The chemical problem at this site is a mixed surface. Two helices and the loop joining them offer a narrow greasy strip of methionine and leucine side chains, hemmed in by positively charged arginines and lysines and dotted with polar and acidic residues. A binder has to bury the grease, answer the charge, and do both with the same few loops. The target is a signal transduction histidine kinase dimerisation/phosphoacceptor domain-containing protein, and the binder is a nanobody, a single antibody domain with three variable loops (CDR1 to CDR3) on a framework. Every structure and every effect on binding described here is computed from models, and none has been tested by experiment. Residues are numbered sequentially along each chain.

Target sequence: MTSDNQTEQLNKLVHDARAPLNRISMNAELIKLVLENDMPKEKALDALDKIINNCQQCSESLQKITDSQ
Starting nanobody: QVQLVESGGGSVQAGGSLRLSCAASGKTENMFFPGWFRQAPGKEREGVAALILEEGDTYYADSVKGRFTVSLDNAKNTVYLQMNSLKPEDTALYYCAALVRERGGGGGGTVVYYWGQGTQVTVSA

Predicted complex (target, then binder):
């Protein structure tokens, strides 16, 4: 019972960490699209800001895994 | 695993209007940047308009702001580009494009680019 609850908690925490990772990869590909086409460089800078923010969110999510021990 | 088919191009006089359609099929639930690009002969391909679906925002090139509107019909999985007040410089081959997040085994996602074949828009002076 405790092991099942820990497994469910860990799965949720891992899922929460993967969401910002997916956003990081998404914004990295958007930057490549901006650079490969004639598009405003501001859009690449916006995507970079989102990468930085999602790195922070991923770090926070990983800390929650550590805190759940 | 996504296919994009454009339609609605044609020839119009300056000041006219056209509506382009981009029908998407396949695994479209993870599309996050559907949009329109254009390329005139001898020029770089240019981003025209796009939806940023995860953020609920839109992108427009400065050259088309106030004249073009991008929209999505979820029921038909179709992205539209309404083009008003057309100018000769809008003449180009217009492409629908999308970034799609596809999951592989083990977690994380792979982002794949999908492009349509293009539809021609010609605007006469």
């Amino acid at each position: 019972m405790t092991s099942d609850n820990q497994t469910e908690q860990l799965n949720k925490l891992v899922h929460d960490a993967r969401a910002p990772l997916n956003r990081i990869s998404m914004n990295a590909e958007l930057i490549k699209l901006v650079l490969e086409n004639d598009m405003p460089k501001e859009k690449a800078l916006d995507a970079l800001d989102k990468i930085i923010n999602n790195c922070q969110q991923c770090s926070e999510s990983l800390q929650k895994i550590t805190d759940s021990q | 695993q996504v296919q994009l088919v454009e339609s609605g191009g044609g020839s119009v006089q300056a000041g006219g209007s056209l509506r382009l359609s981009c029908a998407a099929s396949g695994k479209t639930e993870n599309m996050f940047f559907p949009g329109w690009f254009r390329q005139a002969p001898g020029k770089e391909r240019e981003g025209v308009a796009a939806l940023i679906l995860e953020e609920g925002d839109t992108y427009y090139a400065d050259s088309v702001k106030g004249r073009f509107t991008v929209s999505l019909d979820n029921a038909k999985n179709t992205v539209y580009l309404q083009m008003n007040s057309l100018k000769p410089e809008d003449t180009a081959l217009y492409y629908c494009a999308a970034l799609v997040r596809e999951r592989g085994g083990g977690g994380g996602g792979t982002v794949v680019y999908y492009w349509g074949q293009g539809t021609q828009v010609t605007v006469s002076a």

In the starting model, the binder's Phe32 and Phe33 (CDR1) cover the target's Met26, Leu30 and Leu33. CDR2 supplies Glu55, paired with the target's Lys50, and Tyr59, lying on Met39, Pro40 and Lys43. CDR3 adds Leu99 and Val111 beside Glu29. This design is the first baseline; each mutant is built on the baseline of the moment.

For this binder, changing Phe32 to Tyr, Tyr59 to Glu and Gly107 to Asp is predicted to hinder binding severely. The baseline stays. Tyr59 had covered the target's Met39, Pro40 and Lys43, but the mutant yields no reliable pose, so its new contacts cannot be read. A likely factor is that charged Glu59 cannot replace an aromatic ring over Met39 and Pro40.

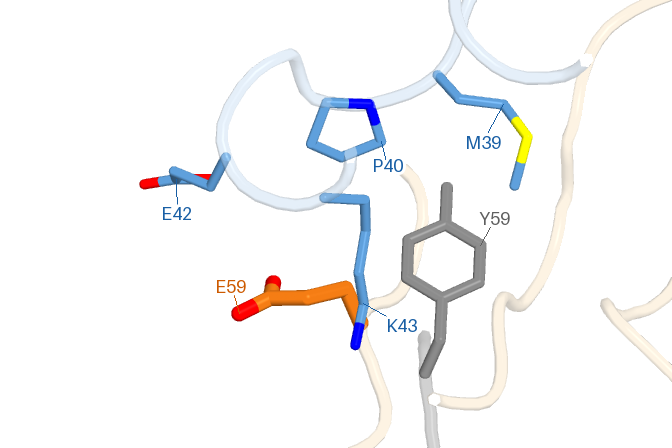
Tyr59 to Glu near the target's Met39, Pro40, Glu42 and Lys43, with the old side chain gray, the new one orange and the target blue. Throughout, dashed lines are the polar contacts of just the one model drawn; only those that persist from model to model count as bonds in the text.

Our model suggests that changing Glu54 to Asp and Glu55 to Asp in CDR2, with Arg101 to Leu in CDR3, enhances recognition of the target. The mutant becomes the baseline. Asp54 and Asp55 both pair with the target's Lys50, and the binder's Asp57 gains a salt bridge to Lys43. Leu101 keeps Arg101's contact with Asn22 and adds Met26, as might be expected of a greasy side chain. The three changes came together, so none can claim the gain alone.

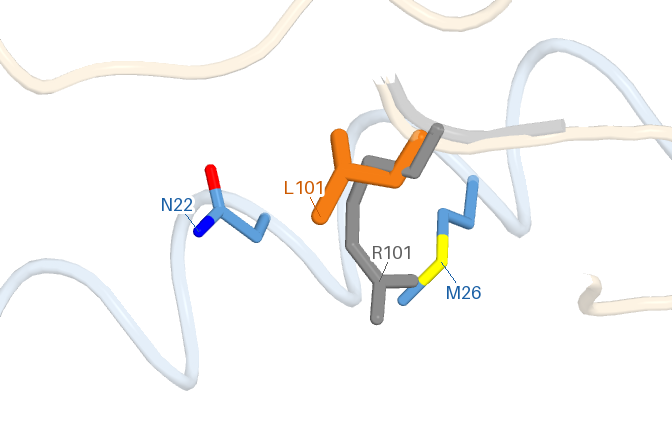
Arg101 to Leu beside the target's Asn22 and Met26.

Quick pass on Leu99 to Lys, Leu101 to Tyr and Gly106 to Glu, all in CDR3: the mutant seems, by prediction, to hurt binding badly. The baseline stays. Leu99 had rested on the target's Glu29 and Leu30, and Leu101 on Asn22 and Met26; the model cannot place the mutant with confidence. Putting a charged lysine where Leu99 met Leu30 probably costs greasy contact.

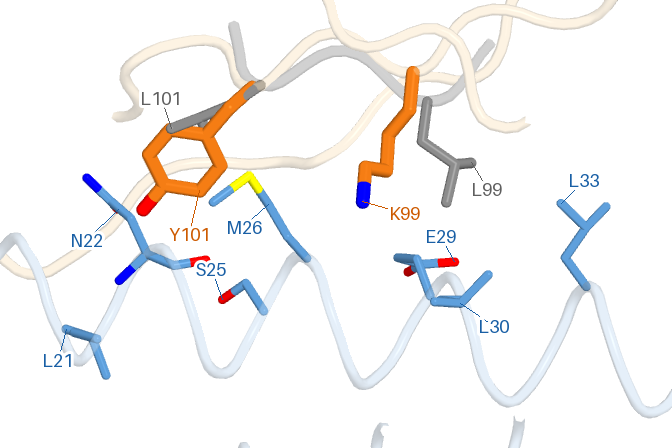
Leu99 to Lys and Leu101 to Tyr, laid onto the earlier design's pose, near the target's Asn22, Met26, Glu29, Leu30 and Leu33.

The mutant with Asn30 to Gly and Phe33 to Tyr in CDR1 and Ile52 to Asn in CDR2, set against the baseline, is predicted to be a far stronger binder of the target. It becomes the baseline. Tyr33 keeps Phe33's packing on the target's Leu30 and Leu33, while Asn52 only grazes Leu30 and Lys50. The clearer gain is at unchanged Asp54, which now pairs with Arg23 and touches Met26. That opposite-charge pairing may contribute, but the contacts do not fully explain so large an effect.

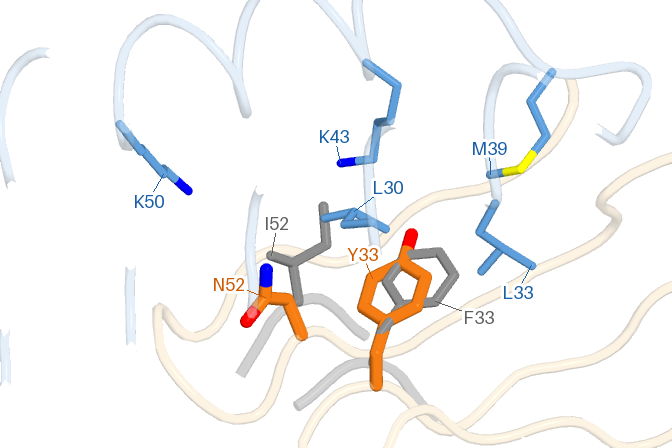
Phe33 to Tyr and Ile52 to Asn near the target's Leu30, Leu33, Met39, Lys43 and Lys50.

For this binder, changing Glu29 to Asp in CDR1 and Gly106 to Asn and Gly109 to Ser in CDR3 is predicted to hinder binding severely. The baseline stays. The binder's residue 29 has no steady contact before or after. Gly106 loses its backbone hydrogen bond to the target's Arg18, while Ser109 still hydrogen-bonds to Asn22. The whole pose shifts, and the framework's Phe37 leaves the target's Asn37 and Met39. Bulkier side chains in place of two glycines may disturb the loop.

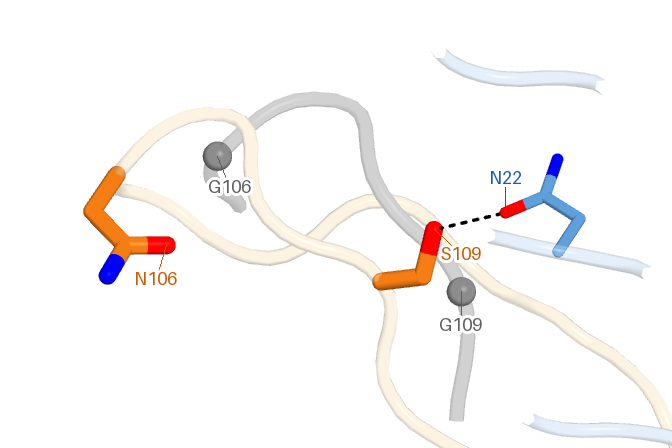
Gly109 to Ser and Gly106 to Asn near the target's Asn22.

Our model suggests that changing Thr58 to Ile in CDR2, with Gly109 to Ser and Tyr113 to Ser in CDR3, enhances recognition of the target. The mutant becomes the baseline. On paper it gives up contacts: Tyr113 had packed on the target's Glu29 and Leu33 and hydrogen-bonded there, whereas Ser113 touches nothing steadily. Gly106 loses its bond to Arg18, and Ser109 only grazes Asn22. Leu99 does regain Glu29. The contacts do not explain the gain, nor show which change matters.

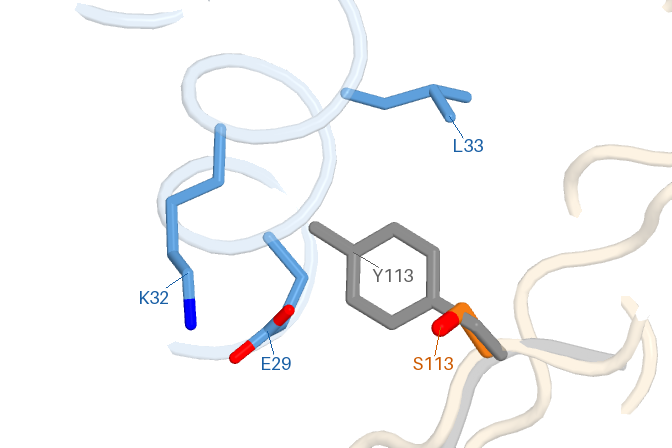
Tyr113 to Ser near the target's Glu29, Lys32 and Leu33.

Quick pass on Phe32 to Ser, Tyr59 to Phe and Val111 to Asn: the mutant seems, by prediction, to hurt binding. The baseline stays. Ser32 still meets the target's Met26, Phe59 keeps all of Tyr59's contacts, and Asn111 even adds hydrogen bonds to Ser25. Yet Asp54 and Leu101 both lose Met26. Swapping greasy side chains for polar ones at 32 and 111 may weaken the cover over that methionine.

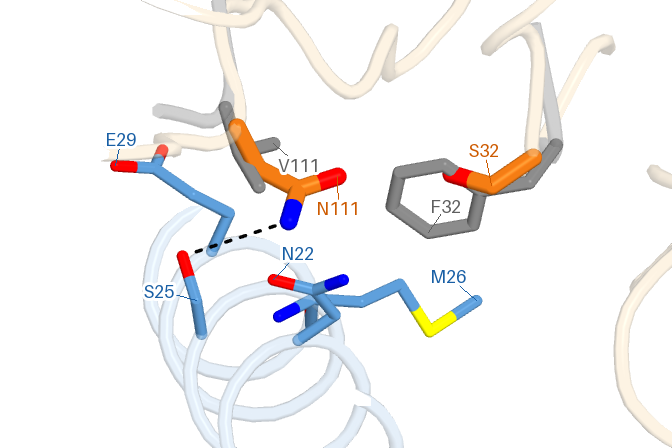
Val111 to Asn and Phe32 to Ser near the target's Asn22, Ser25, Met26 and Glu29.

The mutant with Tyr33 to Phe, Asn52 to Ile and Asp54 to Glu, set against the baseline, is predicted to be a far weaker binder of the target. The baseline stays. Phe33 has no steady contact, where Tyr33 had covered Leu30 and Leu33. Glu54 keeps the salt bridge to the target's Arg23 and adds contacts with Asn27, Lys50 and Asn54, but Asp57 loses Lys43 and Leu101 loses Met26. The longer acid may reach new partners at the expense of the surrounding fit.

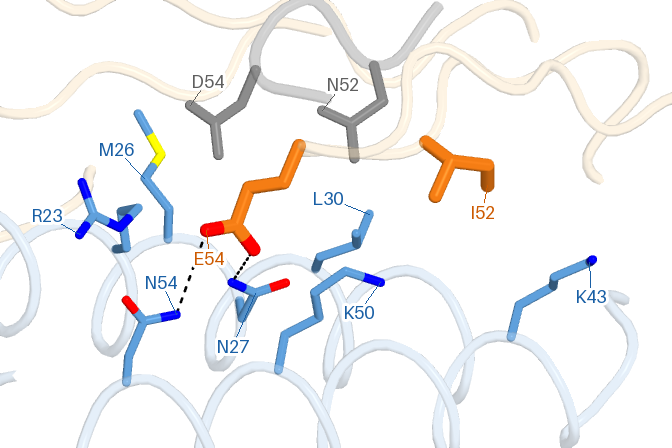
Asp54 to Glu and Asn52 to Ile near the target's Arg23, Met26, Asn27, Leu30, Lys43, Lys50 and Asn54.

For this binder, changing Tyr33 to Leu, Leu99 to Val and Val111 to Phe is predicted to hinder binding severely. The baseline stays. Leu33 of the binder keeps the target's Leu30 but loses its Leu33; Val99 keeps only Glu29, and Phe111 drops Glu29. The pose also shifts, pulling Phe37 off Asn37 and Met39. All three side chains remain greasy, so a mismatch in size is the likelier problem.

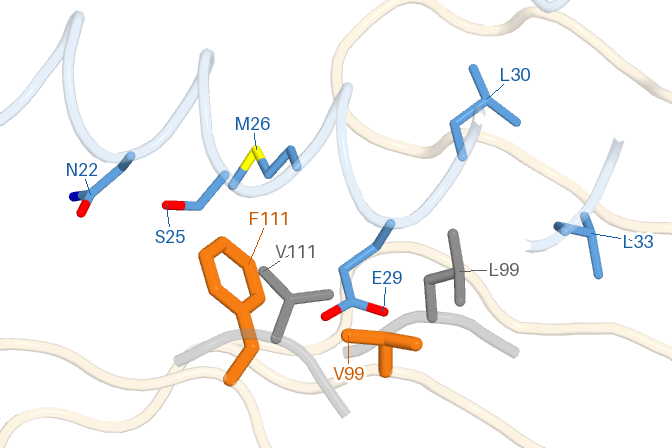
Val111 to Phe and Leu99 to Val near the target's Asn22, Ser25, Met26, Glu29, Leu30 and Leu33.

Our model suggests that changing Asp55 to Tyr, Leu101 to Asp and Gly107 to Arg hinders recognition of the target. The baseline stays. Tyr55 lies on the target's Lys50 but forms no salt bridge, Asp101 trades packing on Asn22 and Met26 for a hydrogen bond to Asn22, and Arg107 sits near Arg18. Lost charge pairing at one end and like charges at the other plausibly add up.

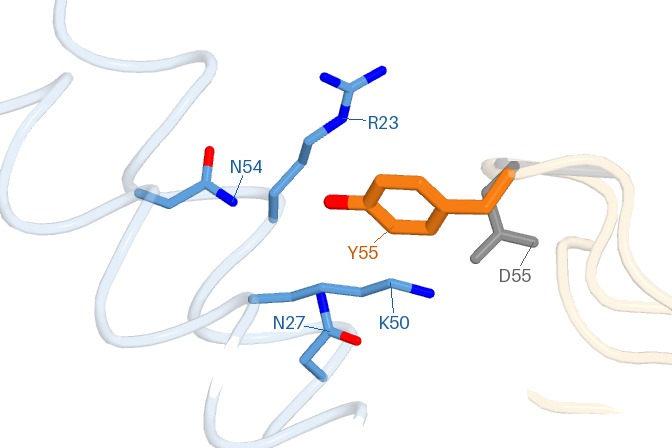
Asp55 to Tyr near the target's Arg23, Asn27, Lys50 and Asn54.

Quick pass on Asp55 to Leu, Leu99 to Tyr and Ser109 to Arg: the mutant seems, by prediction, to hurt binding badly. The baseline stays. Asp55 had paired with the target's Lys50 and Leu99 had covered Glu29, Leu30 and Leu33, but no dependable pose emerges to show what replaces them. Uncharged Leu55 cannot restore the salt bridge, which may be part of the loss.

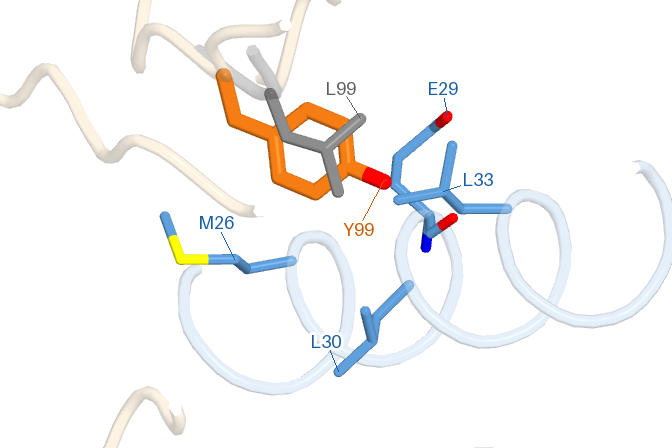
Leu99 to Tyr near the target's Met26, Glu29, Leu30 and Leu33.

The mutant with Phe32 to Leu, Leu101 to His and Val111 to Thr, set against the baseline, is predicted to be a weaker binder of the target. The baseline stays. Leu32 still covers Met26, and Thr111 adds hydrogen bonds to the target's Ser25 and to the backbone of Met26. His101 bonds to Asn22 but leaves Met26, and Leu99 loses the target's Leu33. The added polar contacts apparently do not repay the lost greasy ones.

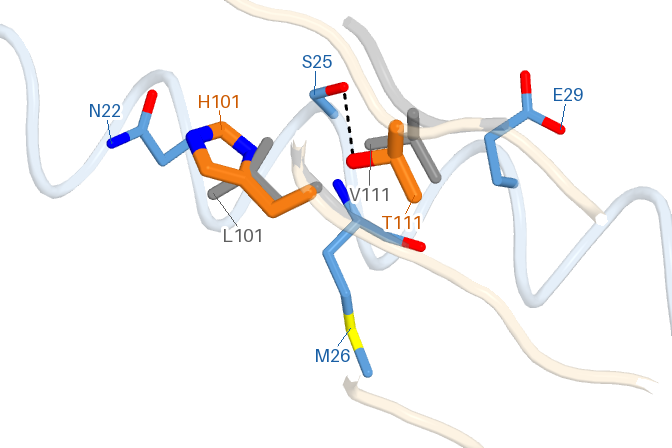
Val111 to Thr and Leu101 to His near the target's Asn22, Ser25, Met26 and Glu29.

For this binder, changing Phe32 to Trp, Tyr59 to Arg and Leu101 to Phe is predicted to hinder binding severely. The baseline stays. Phe101 keeps both of Leu101's contacts, but Trp32 and Arg59 hold nothing steadily. Tyr33 swaps the target's Leu30 and Leu33 for Met26, and Phe37 also loses Leu33. Arg59 brings positive charge to the neighborhood of Lys43, a probable source of repulsion.

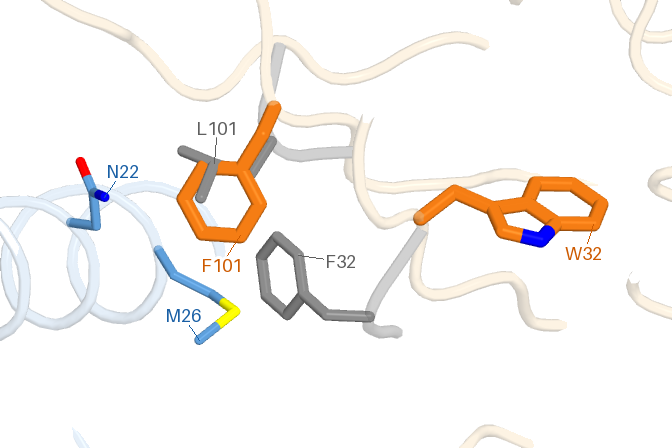
Leu101 to Phe and Phe32 to Trp near the target's Asn22 and Met26.

Our model suggests that changing Asp55 to Ser, Tyr59 to Val and Leu101 to Glu greatly hinders recognition of the target. The baseline stays. Ser55 loses Lys50, Val59 loses Met39 while keeping Pro40 and Lys43, and Glu101 bonds to Asn22 but leaves Met26. The framework's Arg45 also gives up its backbone hydrogen bond to the target's Asp38. Val59, smaller than tyrosine, probably covers too little of the loop.

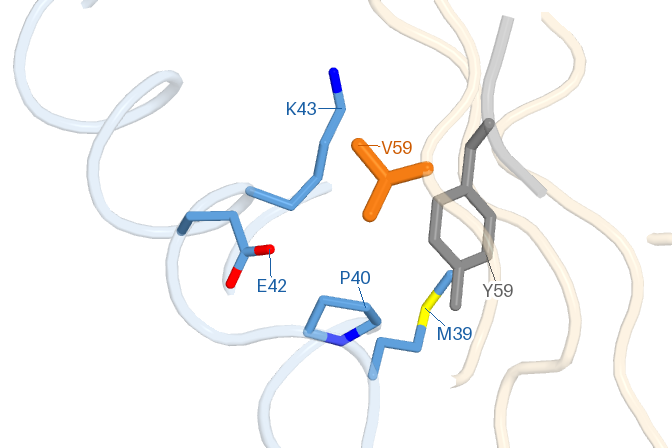
Tyr59 to Val near the target's Met39, Pro40, Glu42 and Lys43.

Quick pass on Phe32 to Leu, Asp54 to Asn and Leu101 to Gly: the mutant seems, by prediction, to hurt binding. The baseline stays. Leu32 keeps Met26, but Asn54 merely brushes the target's Arg23 and Met26, and Gly101 reaches nothing. Asn54 is close in size to aspartate but uncharged, so the missing salt bridge to Arg23 is a reasonable suspect.

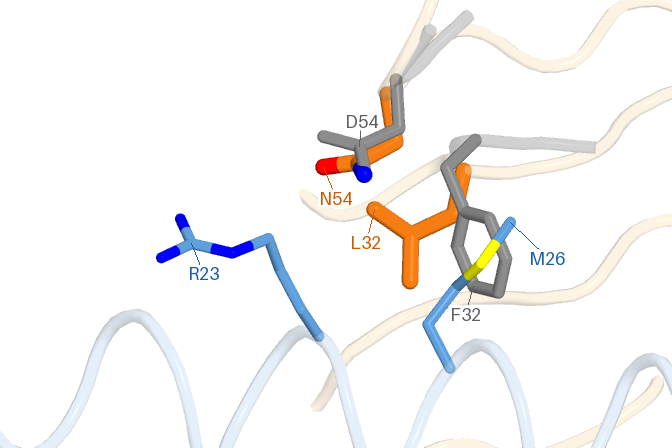
Asp54 to Asn and Phe32 to Leu near the target's Arg23 and Met26.

The mutant with Tyr33 to Asp, Asp54 to Lys and Val111 to Leu, set against the baseline, is predicted to be a far weaker binder of the target. The baseline stays. The model settles on no credible pose, leaving only the old contacts to reason from: Tyr33 on Leu30 and Leu33, Asp54 paired with Arg23, Val111 on Ser25, Met26 and Glu29. Lys54 would turn attraction toward the target's Arg23 into repulsion.

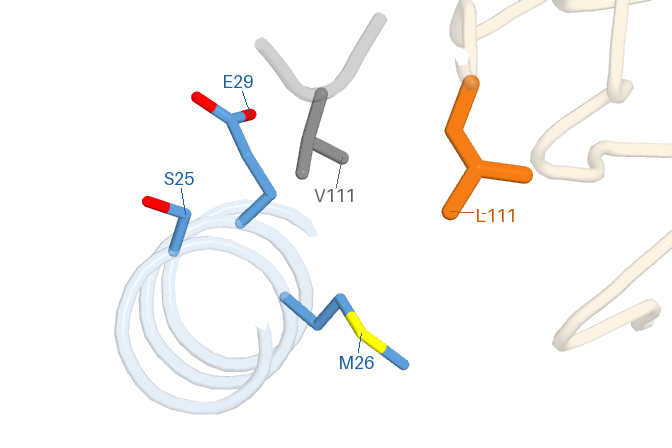
Val111 to Leu, laid onto the earlier design's pose, near the target's Ser25, Met26 and Glu29.

For this binder, changing Phe32 to Leu, Asp54 to Phe and Asp57 to Ser is predicted to hinder binding severely. The baseline stays. Leu32 again holds Met26. Phe54 lies on the target's Arg23 without a salt bridge, Ser57 loses Lys43, and Leu101 slips off Met26. Removing two negative charges from a loop that faces basic residues is the likely cost.

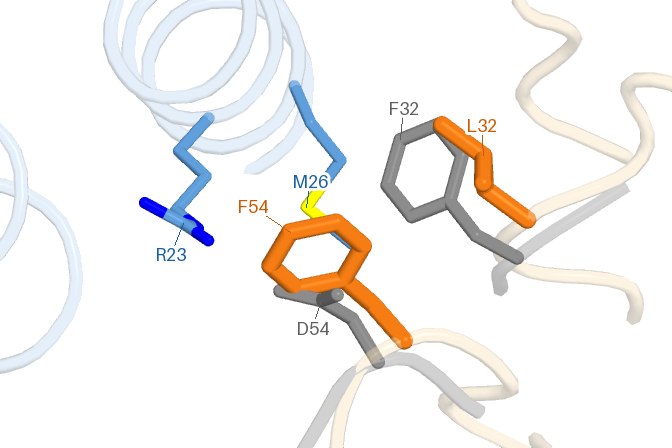
Asp54 to Phe and Phe32 to Leu near the target's Arg23 and Met26.

Our model suggests that changing Asp54 to Glu, Tyr59 to Ile and Ser109 to Tyr hinders recognition of the target. The baseline stays. Ile59 keeps all of Tyr59's contacts, and Tyr109 gains packing on the target's Arg18 and Asn22. Glu54, however, touches only Met26, and Arg45 loses its backbone bond to Asp38. The lost charge pairing with Arg23 may outweigh the added packing.

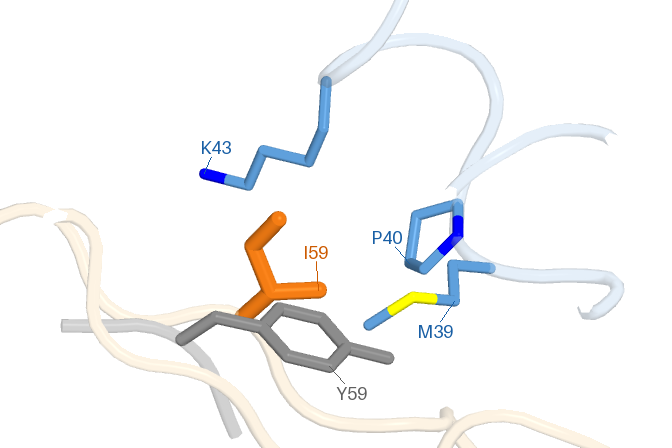
Tyr59 to Ile near the target's Met39, Pro40 and Lys43.

The best design overall is therefore the baseline set by Thr58 to Ile, Gly109 to Ser and Tyr113 to Ser, which also carries the changes at 30, 33, 52, 54, 55 and 101. It is predicted to bind far better than the starting nanobody.

Final nanobody: QVQLVESGGGSVQAGGSLRLSCAASGKTEGMFYPGWFRQAPGKEREGVAALNLDDGDIYYADSVKGRFTVSLDNAKNTVYLQMNSLKPEDTALYYCAALVLERGGGGGSTVVSYWGQGTQVTVSA

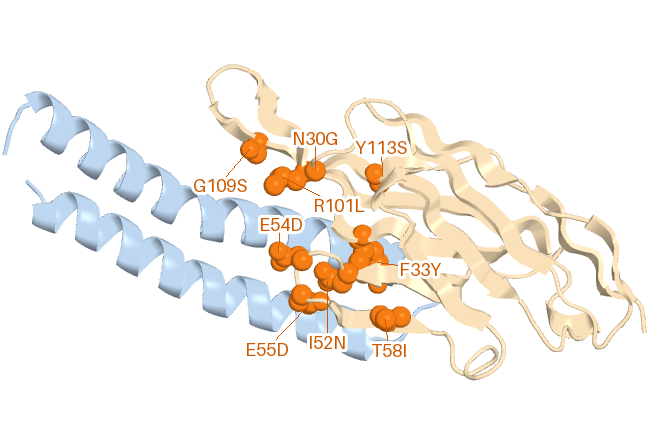
The whole final complex, with the target pale blue, the binder pale orange and the side chains that differ from the start shown as orange spheres.

What the predictions favor is a greasy center ringed by negative charge. On the binder, Phe32, Leu101 and Val111 gather around the target's Met26, while Tyr33 and Leu99 cover Leu30 and Leu33. These positions want greasy or aromatic side chains of the right size: polar replacements at 101 and 111 can gain hydrogen bonds and still accompany weaker predicted binding, and larger or smaller greasy ones do no better. In CDR2, aspartates at 54, 55 and 57 answer Arg23, Lys50 and Lys43. Neutral or positive substitutes there are best avoided, and glutamate at 54 holds Arg23 only unreliably. Tyr59 suits Met39, Pro40 and Lys43; a charged side chain there looks unwise, though Phe and Ile keep its contacts and appear only in weaker mutants. The framework's hold on Asn37 and Asp38 is worth preserving. Because changes were always made in threes, these are lessons about combinations, and the share owed to any single residue, Ser113 above all, remains open.